# Nanobody swaps against a bacterial HAD family hydrolase

The target, a bacterial HAD family hydrolase: MNIFFDVDQTLVHIDQHTNALRPGAREAMQRLKAAGHRVYVWSAAGLAHVERVVHLHGLSEWVDGMFDKDPRVEPRPDFIIDDDWFLVEKYGGHCVRQYRSVDPEDRELEAALQRLAELGHL

The starting nanobody, numbered sequentially along its chain: QVQLQESGGGLVQAGGSLRLSCTTSGFTDSDYPLSWFRQAPGEEREFVGRIESGGGSTRYADSVKGRFTISRDNAKNTFYLQMNSLKTEDTAVYYCAADDQERRGGYWGQGTQVTVSS

Modelled complex:
Amino acid sequence: MNIFFDVDQTLVHIDQHTNALRPGAREAMQRLKAAGHRVYVWSAAGLAHVERVVHLHGLSEWVDGMFDKDPRVEPRPDFIIDDDWFLVEKYGGHCVRQYRSVDPEDRELEAALQRLAELGHL
Amino acid sequence: QVQLQESGGGLVQAGGSLRLSCTTSGFTDSDYPLSWFRQAPGEEREFVGRIESGGGSTRYADSVKGRFTISRDNAKNTFYLQMNSLKTEDTAVYYCAADDQERRGGYWGQGTQVTVSS
């Protein structure tokens, strides 16, 4: 499947002093790749923002493509992981809580993978 | 229970301005994102814009960028959509919609009609 991750408040917490990767983000991408999925990252903030975050956190190895959020994107999302409930309803996927501060105990990305496992995709 | 109520819709001439309000109640989180959507007759509901939690960043559909502005008044539990330089293509029912992060759900207002005449 083509699995799309949002950036802000999904993969990272960013403010003017902080750019922190959400717990389990790297591991989630690694597991999806190992299961034969394609992993993509996109953002309404634009492609340059996606590229910066992916590079900063060393995620490029597991990312098959990076995009601006555009409803005409190719490949099309099969499953999105996003904090925006309305986008998850539109595309299908799993809605995570917004990652509003650095929290080592956050398990929302693990829950997204658990959802994929329940659907028979892991 | 979560409630959203839009107001401020009406008839306006092209080139004019209008401000919509969305009053919210019943959210367990006091800091949540809010989105505006619109739907013209015979069309799918279309994203207009969103203000993120934390009083922070906004983003807009290309069709309204530079003309529409979303803002928030935390003291009044009210969000605004300021619409400037209105075009006949902006004629639609406008909805506010919000995510409830604690309940993992989305909520819609009833909508308010905006009609832009030439």
């Amino acid at each position: 499947m083509n699995i799309f991750f949002d950036v802000d408040q999904t993969l990272v917490h960013i403010d003017q002093h902080t750019n922190a990767l959400r717990p389990g983000a790297r591991e989630a991408m690694q597991r999806l790749k190992a299961a034969g999925h394609r992993v993509y990252v996109w953002s309404a903030a634009g492609l340059a923002h996606v590229e910066r975050v992916v590079h900063l956190h060393g995620l490029s190895e597991w990312v098959d493509g990076m995009f601006d959020k555009d409803p005409r994107v190719e490949p099309r999302p099969d499953f999105i992981i996003d904090d925006d409930w309305f986008l998850v309803e539109k595309y299908g996927g799993h809605c995570v809580r917004q990652y509003r501060s650095v929290d080592p105990e956050d398990r929302e990305l693990e829950a997204a993978l658990q959802r994929l496992a329940e659907l028979g995709h892991l | 229970q979560v409630q959203l109520q839009e107001s401020g819709g009406g008839l306006v001439q092209a080139g004019g301005s209008l401000r919509l309000s969305c009053t919210t109640s019943g959210f367990t989180d006091s800091d949540y994102p809010l989105s505006w959507f619109r739907q013209a007759p015979g069309e799918e509901r279309e994203f207009v814009g969103r203000i993120e939690s934390g009083g922070g960043s906004t983003r807009y559909a290309d069709s309204v960028k530079g003309r529409f502005t979303i803002s928030r008044d935390n003291a009044k539990n009210t969000f605004y959509l300021q619409m400037n330089s209105l075009k006949t293509e902006d004629t639609a029912v406008y909805y506010c919609a919000a995510d409830d992060q604690e309940r993992r759900g989305g909520y819609w207002g009833q909508g308010t009609q905006v009609t832009v005449s030439s």

Every structure and binding effect described here is computed, not measured.

1. With D29Q/D99K included, the binder is predicted to fall far short of the starting design, the first incumbent. In that design, binder D29 forms a salt bridge with target R100, while binder D99 lies against target W85 and F86 and hydrogen-bonds to the W85 backbone. The variant cannot be placed reliably. Lysine might suit the nearby target D84, but any benefit is probably outweighed by disturbing those contacts.

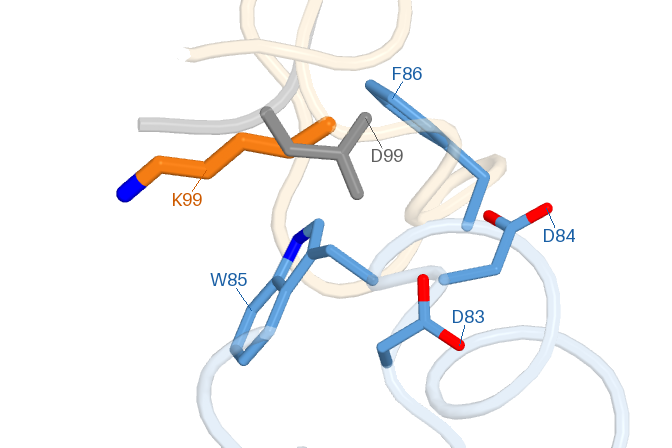
D99K laid onto the earlier pose, with the old side chain gray, the new one orange and target D83, D84, W85 and F86 blue. The close-ups each come from a single predicted structure, whose polar contacts are dashed; the text goes by what most predictions agree on, which may be fewer bonds.

2. The predicted affinity conferred by R104P/G105K trails the incumbent's by a wide margin. Binder R104 pairs with target E108 and hydrogen-bonds to the target C95 backbone, whereas binder G105 only grazes target W85. No dependable pose emerges, but proline can replace neither arginine interaction and may distort the CDR3 loop.

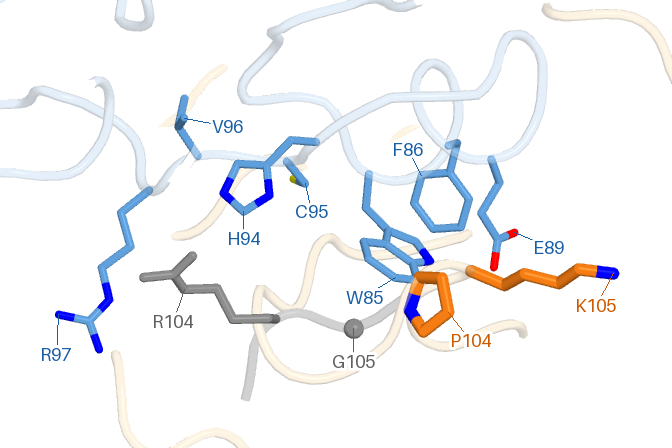
R104P/G105K on the earlier pose, near target W85, C95 and R97.

3. Variant Y32L/R104M is modelled as a poorer binder than the incumbent. Binder Y32 has little contact to lose, just brushing target R100. Methionine keeps much of the length of binder R104 but not its charge, so losing the bridge to target E108 is a plausible cause, though the variant's placement is uncertain.

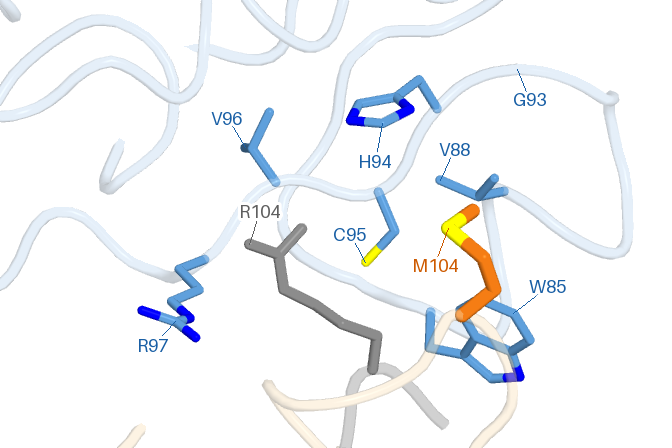
R104M on the earlier pose, near target W85, C95 and R97.

4. Once P33N/R50H is made, the binder is expected to grip far more loosely than the incumbent. Binder P33 rests against target Q98, and binder R50 forms a salt bridge with target D84. The new contacts are unresolved. Histidine, shorter and mostly neutral, probably cannot sustain that bridge, and asparagine gives up proline's rigidity.

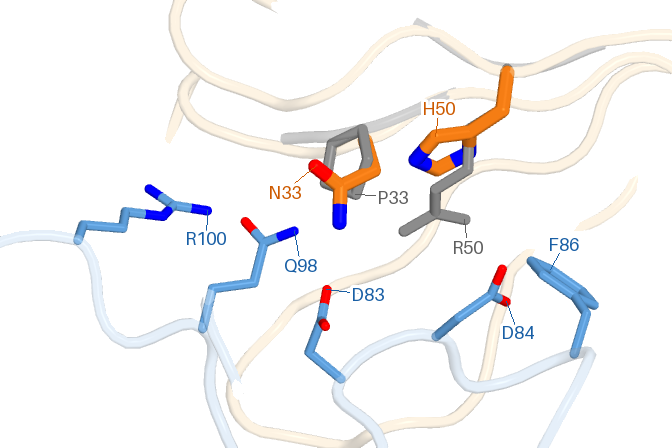
P33N/R50H on the earlier pose, near target D83, D84 and Q98.

5. R50L/Y107W makes predicted binding much weaker than the incumbent's. Leucine cannot reproduce the charge pairing of binder R50 with target D84, while binder Y107 only skims target F86. The variant has no trustworthy pose, but a second setback involving R50 suggests that this acidic patch needs a positive partner.

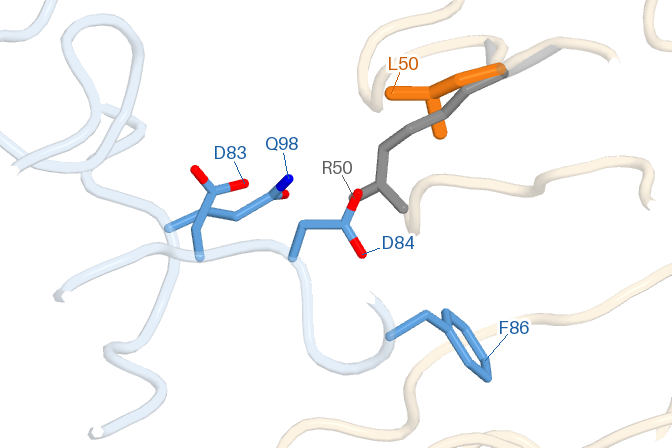
R50L on the earlier pose, near target D83, D84 and F86.

6. With S53H/G105K included, the binder is predicted to outbind the incumbent by far, and both swaps carry forward. Binder S53 hydrogen-bonds to target Q98; the larger H53 instead bonds to target Q9 and lies against target R100. Binder K105, like the glycine, hardly meets target W85. Elsewhere, binder E102 gains a salt bridge with target R97, and binder D99 loses its packing against W85. The contacts point to histidine's polar ring, but neither swap is tested alone.

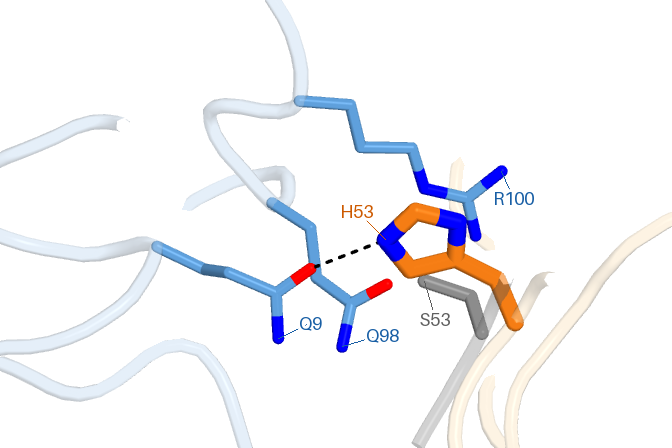
S53H with target Q9, Q98 and R100.

7. The computed affinity conferred by R104D/Y107T falls far below the new incumbent's. Binder R104 now leans on target R97, despite their like charges, and still pairs with target E108. Aspartate would probably turn that pairing into repulsion, although no reliable pose confirms this. Threonine replaces a binder ring that scarcely reaches target F86.

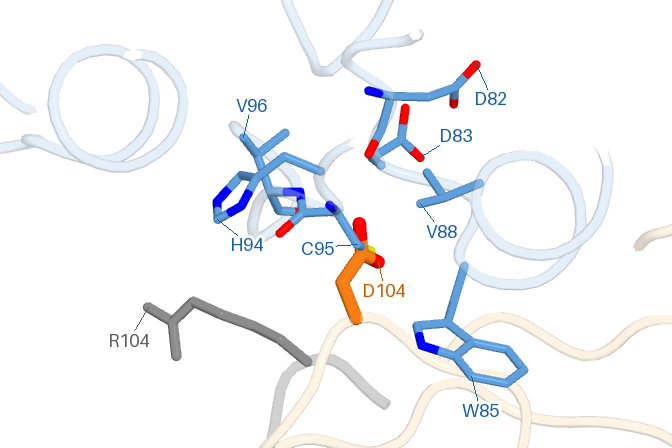
R104D on the earlier pose, near target W85, H94 and C95.

8. Variant R59A/R104H is modelled as severely compromised relative to the incumbent. Binder R59 bridges to target D84, whereas alanine makes no lasting contact. Binder H104 only brushes target W85, C95, R97 and E108, and binder E102 loses its pairing with R97. The loss of complementary charges likely explains the drop.

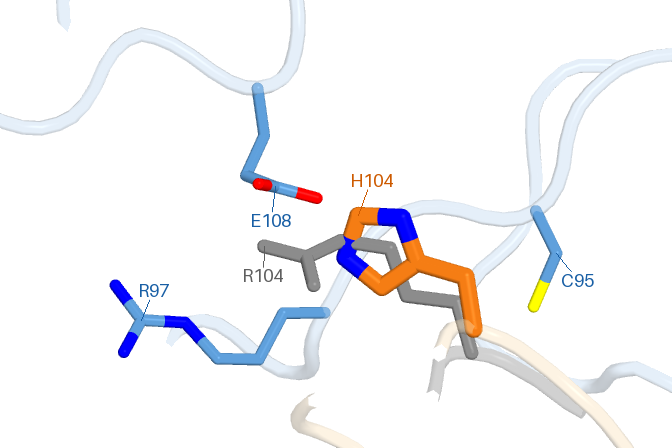
R104H with target C95, R97 and E108.

9. Once P33Q/R59M is made, the binder is expected to hold the target much more loosely than the incumbent does. Flexible glutamine replaces the binder proline that sits against target Q98, and neutral methionine cannot keep the bridge from binder R59 to target D84. With the new geometry uncertain, either change could be responsible.

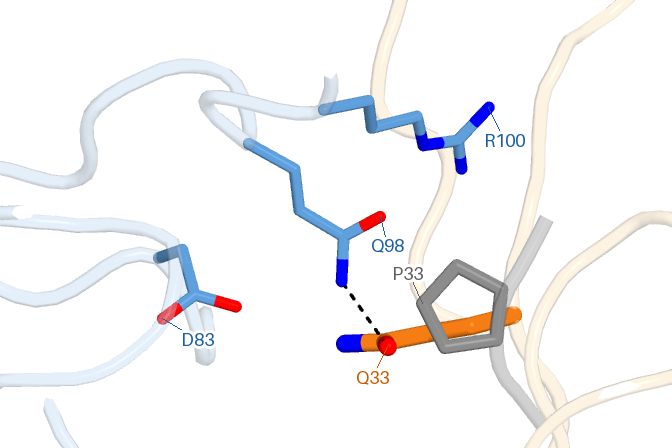
P33Q with target D83, Q98 and R100.

10. E102I/G106S makes computed binding far weaker than the incumbent's. Isoleucine removes the charge that pairs binder E102 with target R97. Binder G106 lies at the edge of target W85 and F86, where even serine might crowd the rings or restrict the loop, but no firm pose is available to show this.

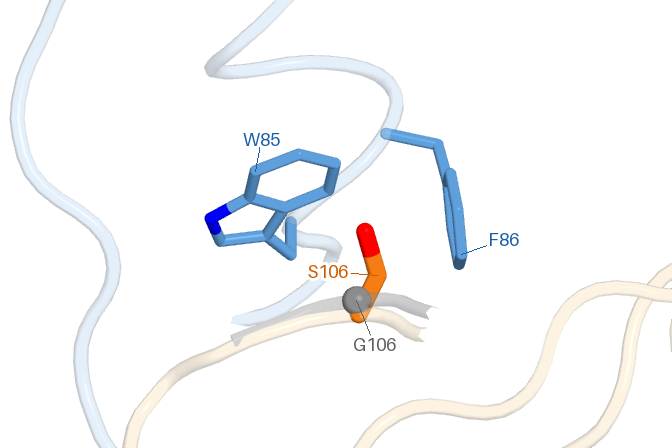
G106S on the earlier pose, near target W85 and F86.

11. With A97L/G106D included, the binder is predicted to underperform the incumbent badly. Binder A97 fits against target F86, and leucine may be too large for that space. Aspartate at binder position 106 would bring a charge beside the aromatic target W85 and F86. Both explanations are inferences, since the variant cannot be positioned with confidence.

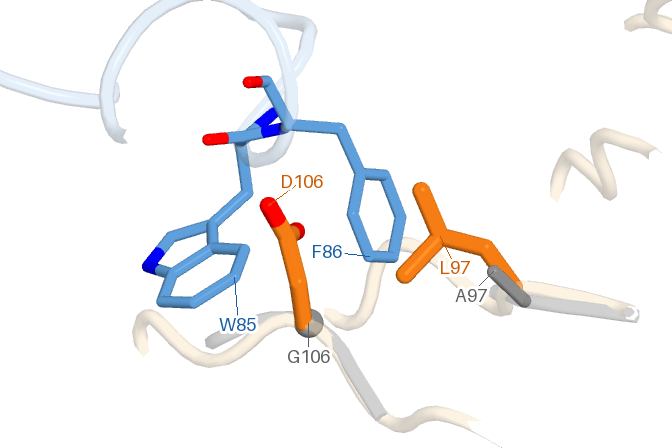
A97L/G106D on the earlier pose, near target W85 and F86.

12. The predicted affinity conferred by Q101Y/E102Q lags far behind the incumbent's. Binder Q101 lies along target R97 and Q98 and hydrogen-bonds to the Q98 backbone, a fit that a bulky tyrosine may spoil. E102Q keeps the side chain's shape but removes the charge facing target R97. The resulting contacts are uncertain.

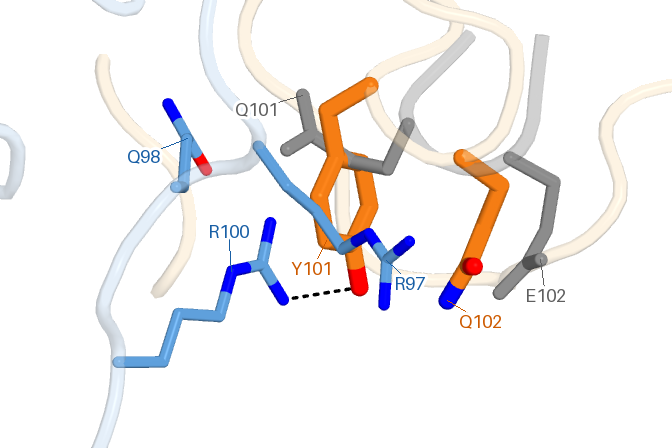
Q101Y/E102Q with target R97, Q98 and R100.

13. Variant E102Q/G106F is modelled as a much poorer binder than the incumbent. It again neutralizes the partner of target R97, and it puts a large ring where binder G106 grazes target W85 and F86. No settled pose results. Aromatic packing might seem attractive here, but there may be no room for it.

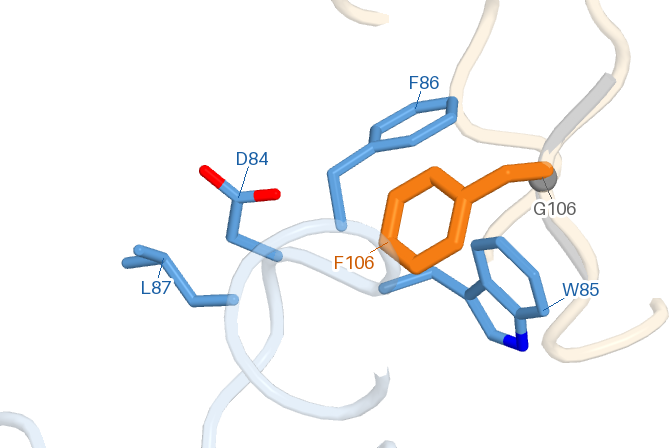
G106F on the earlier pose, near target W85, F86 and L87.

14. Once D99N/Q101N is made, the binder is expected to grip more tightly than the incumbent, and both swaps are kept. Binder D99 sits near the like-charged target D84. Neutral N99 gives up the contacts with target W85 and F86 and hydrogen-bonds to the target D83 backbone, while binder E52 no longer sits unfavorably close to D83. Binder N101 preserves glutamine's contacts with target R97 and Q98. Relief of repulsion is a plausible explanation, though the swaps are not separated.

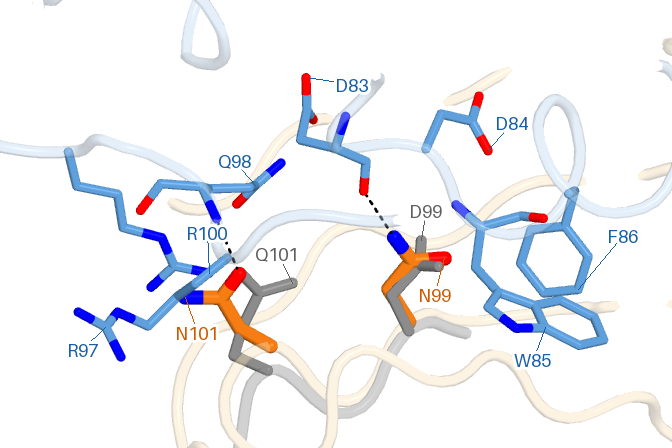
D99N/Q101N with target D83, D84, R97 and Q98.

15. E52H/Y107W makes predicted binding weaker than the new incumbent's. Binder E52 hydrogen-bonds to target Q9, whereas H52 merely skims target Q98. Binder P33 also loses its packing against Q98, and binder H53 loses its contacts with target Q9 and R100. Binder W107, like the tyrosine, scarcely reaches target F86, so disruption around position 52 seems the likelier cause.

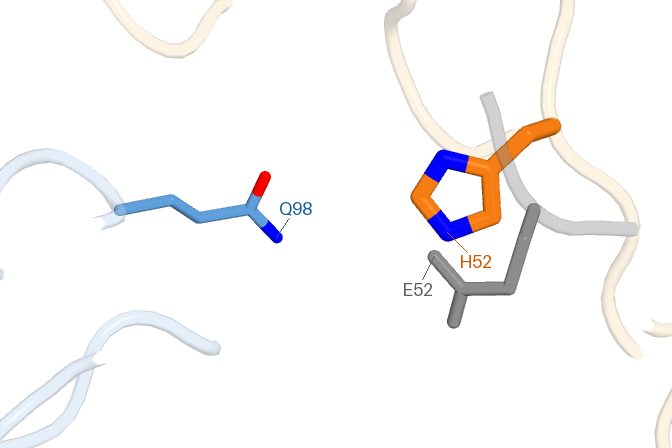
E52H beside target Q98, with the old binder laid onto the new pose.

16. With Y32D/N101W included, the binder is predicted to fall far behind the incumbent. Binder D32 turns a glancing contact with target R100 into a salt bridge, and binder W101 lies against target R97 and R100 but lacks asparagine's bond to the target Q98 backbone. Binder H53 shifts its hydrogen bond from target Q9 to R100, binder N99 moves from target D83 to W85 and F86, and binder D31 loses its backbone bond to R100. The new contacts apparently do not repay those displaced.

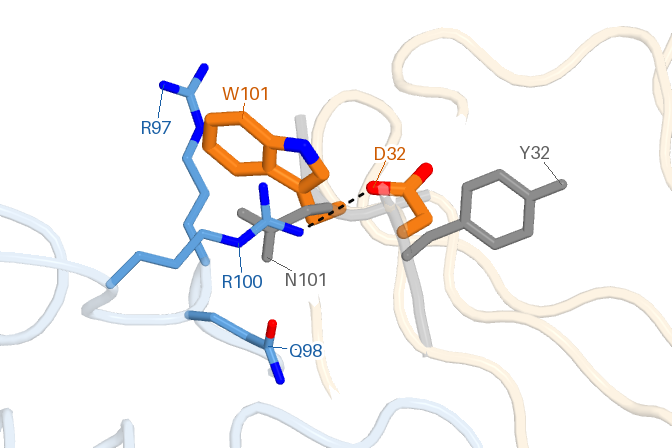
Y32D/N101W with target R97, Q98 and R100.

The best design carries S53H/D99N/Q101N/G105K and is predicted to bind far better than the start, with moderate confidence in its interface: QVQLQESGGGLVQAGGSLRLSCTTSGFTDSDYPLSWFRQAPGEEREFVGRIEHGGGSTRYADSVKGRFTISRDNAKNTFYLQMNSLKTEDTAVYYCAANDNERRKGYWGQGTQVTVSS

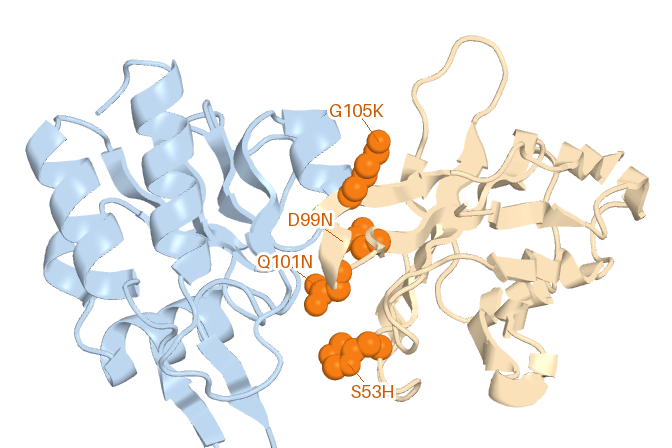
The final complex, with the target pale blue, the binder pale orange and side chains that differ from the start as orange spheres.

The predictions favor a binder that complements the target's charges. Binder R50 and R59 meet the acidic target D83/D84 loop, binder R104 meets target E108, and binder D29 and E102 supply acids for target R100 and R97, respectively, although the E102 pairing is not consistently seen. Binder F37, A97 and W108 give target F86 a nonpolar surface, and binder P33 rests against target Q98. Polar side chains complete the fit: binder E52 and H53 at target Q9, and small neutral amides at binder positions 99 and 101 for the backbones of target D83 and Q98.

The predictions disfavor removing the interface arginines, neutralizing binder E102, replacing binder P33 or G106, and adding bulk at binder positions 97 or 101. Because every swap is tested with a partner, these single-position preferences remain inferences.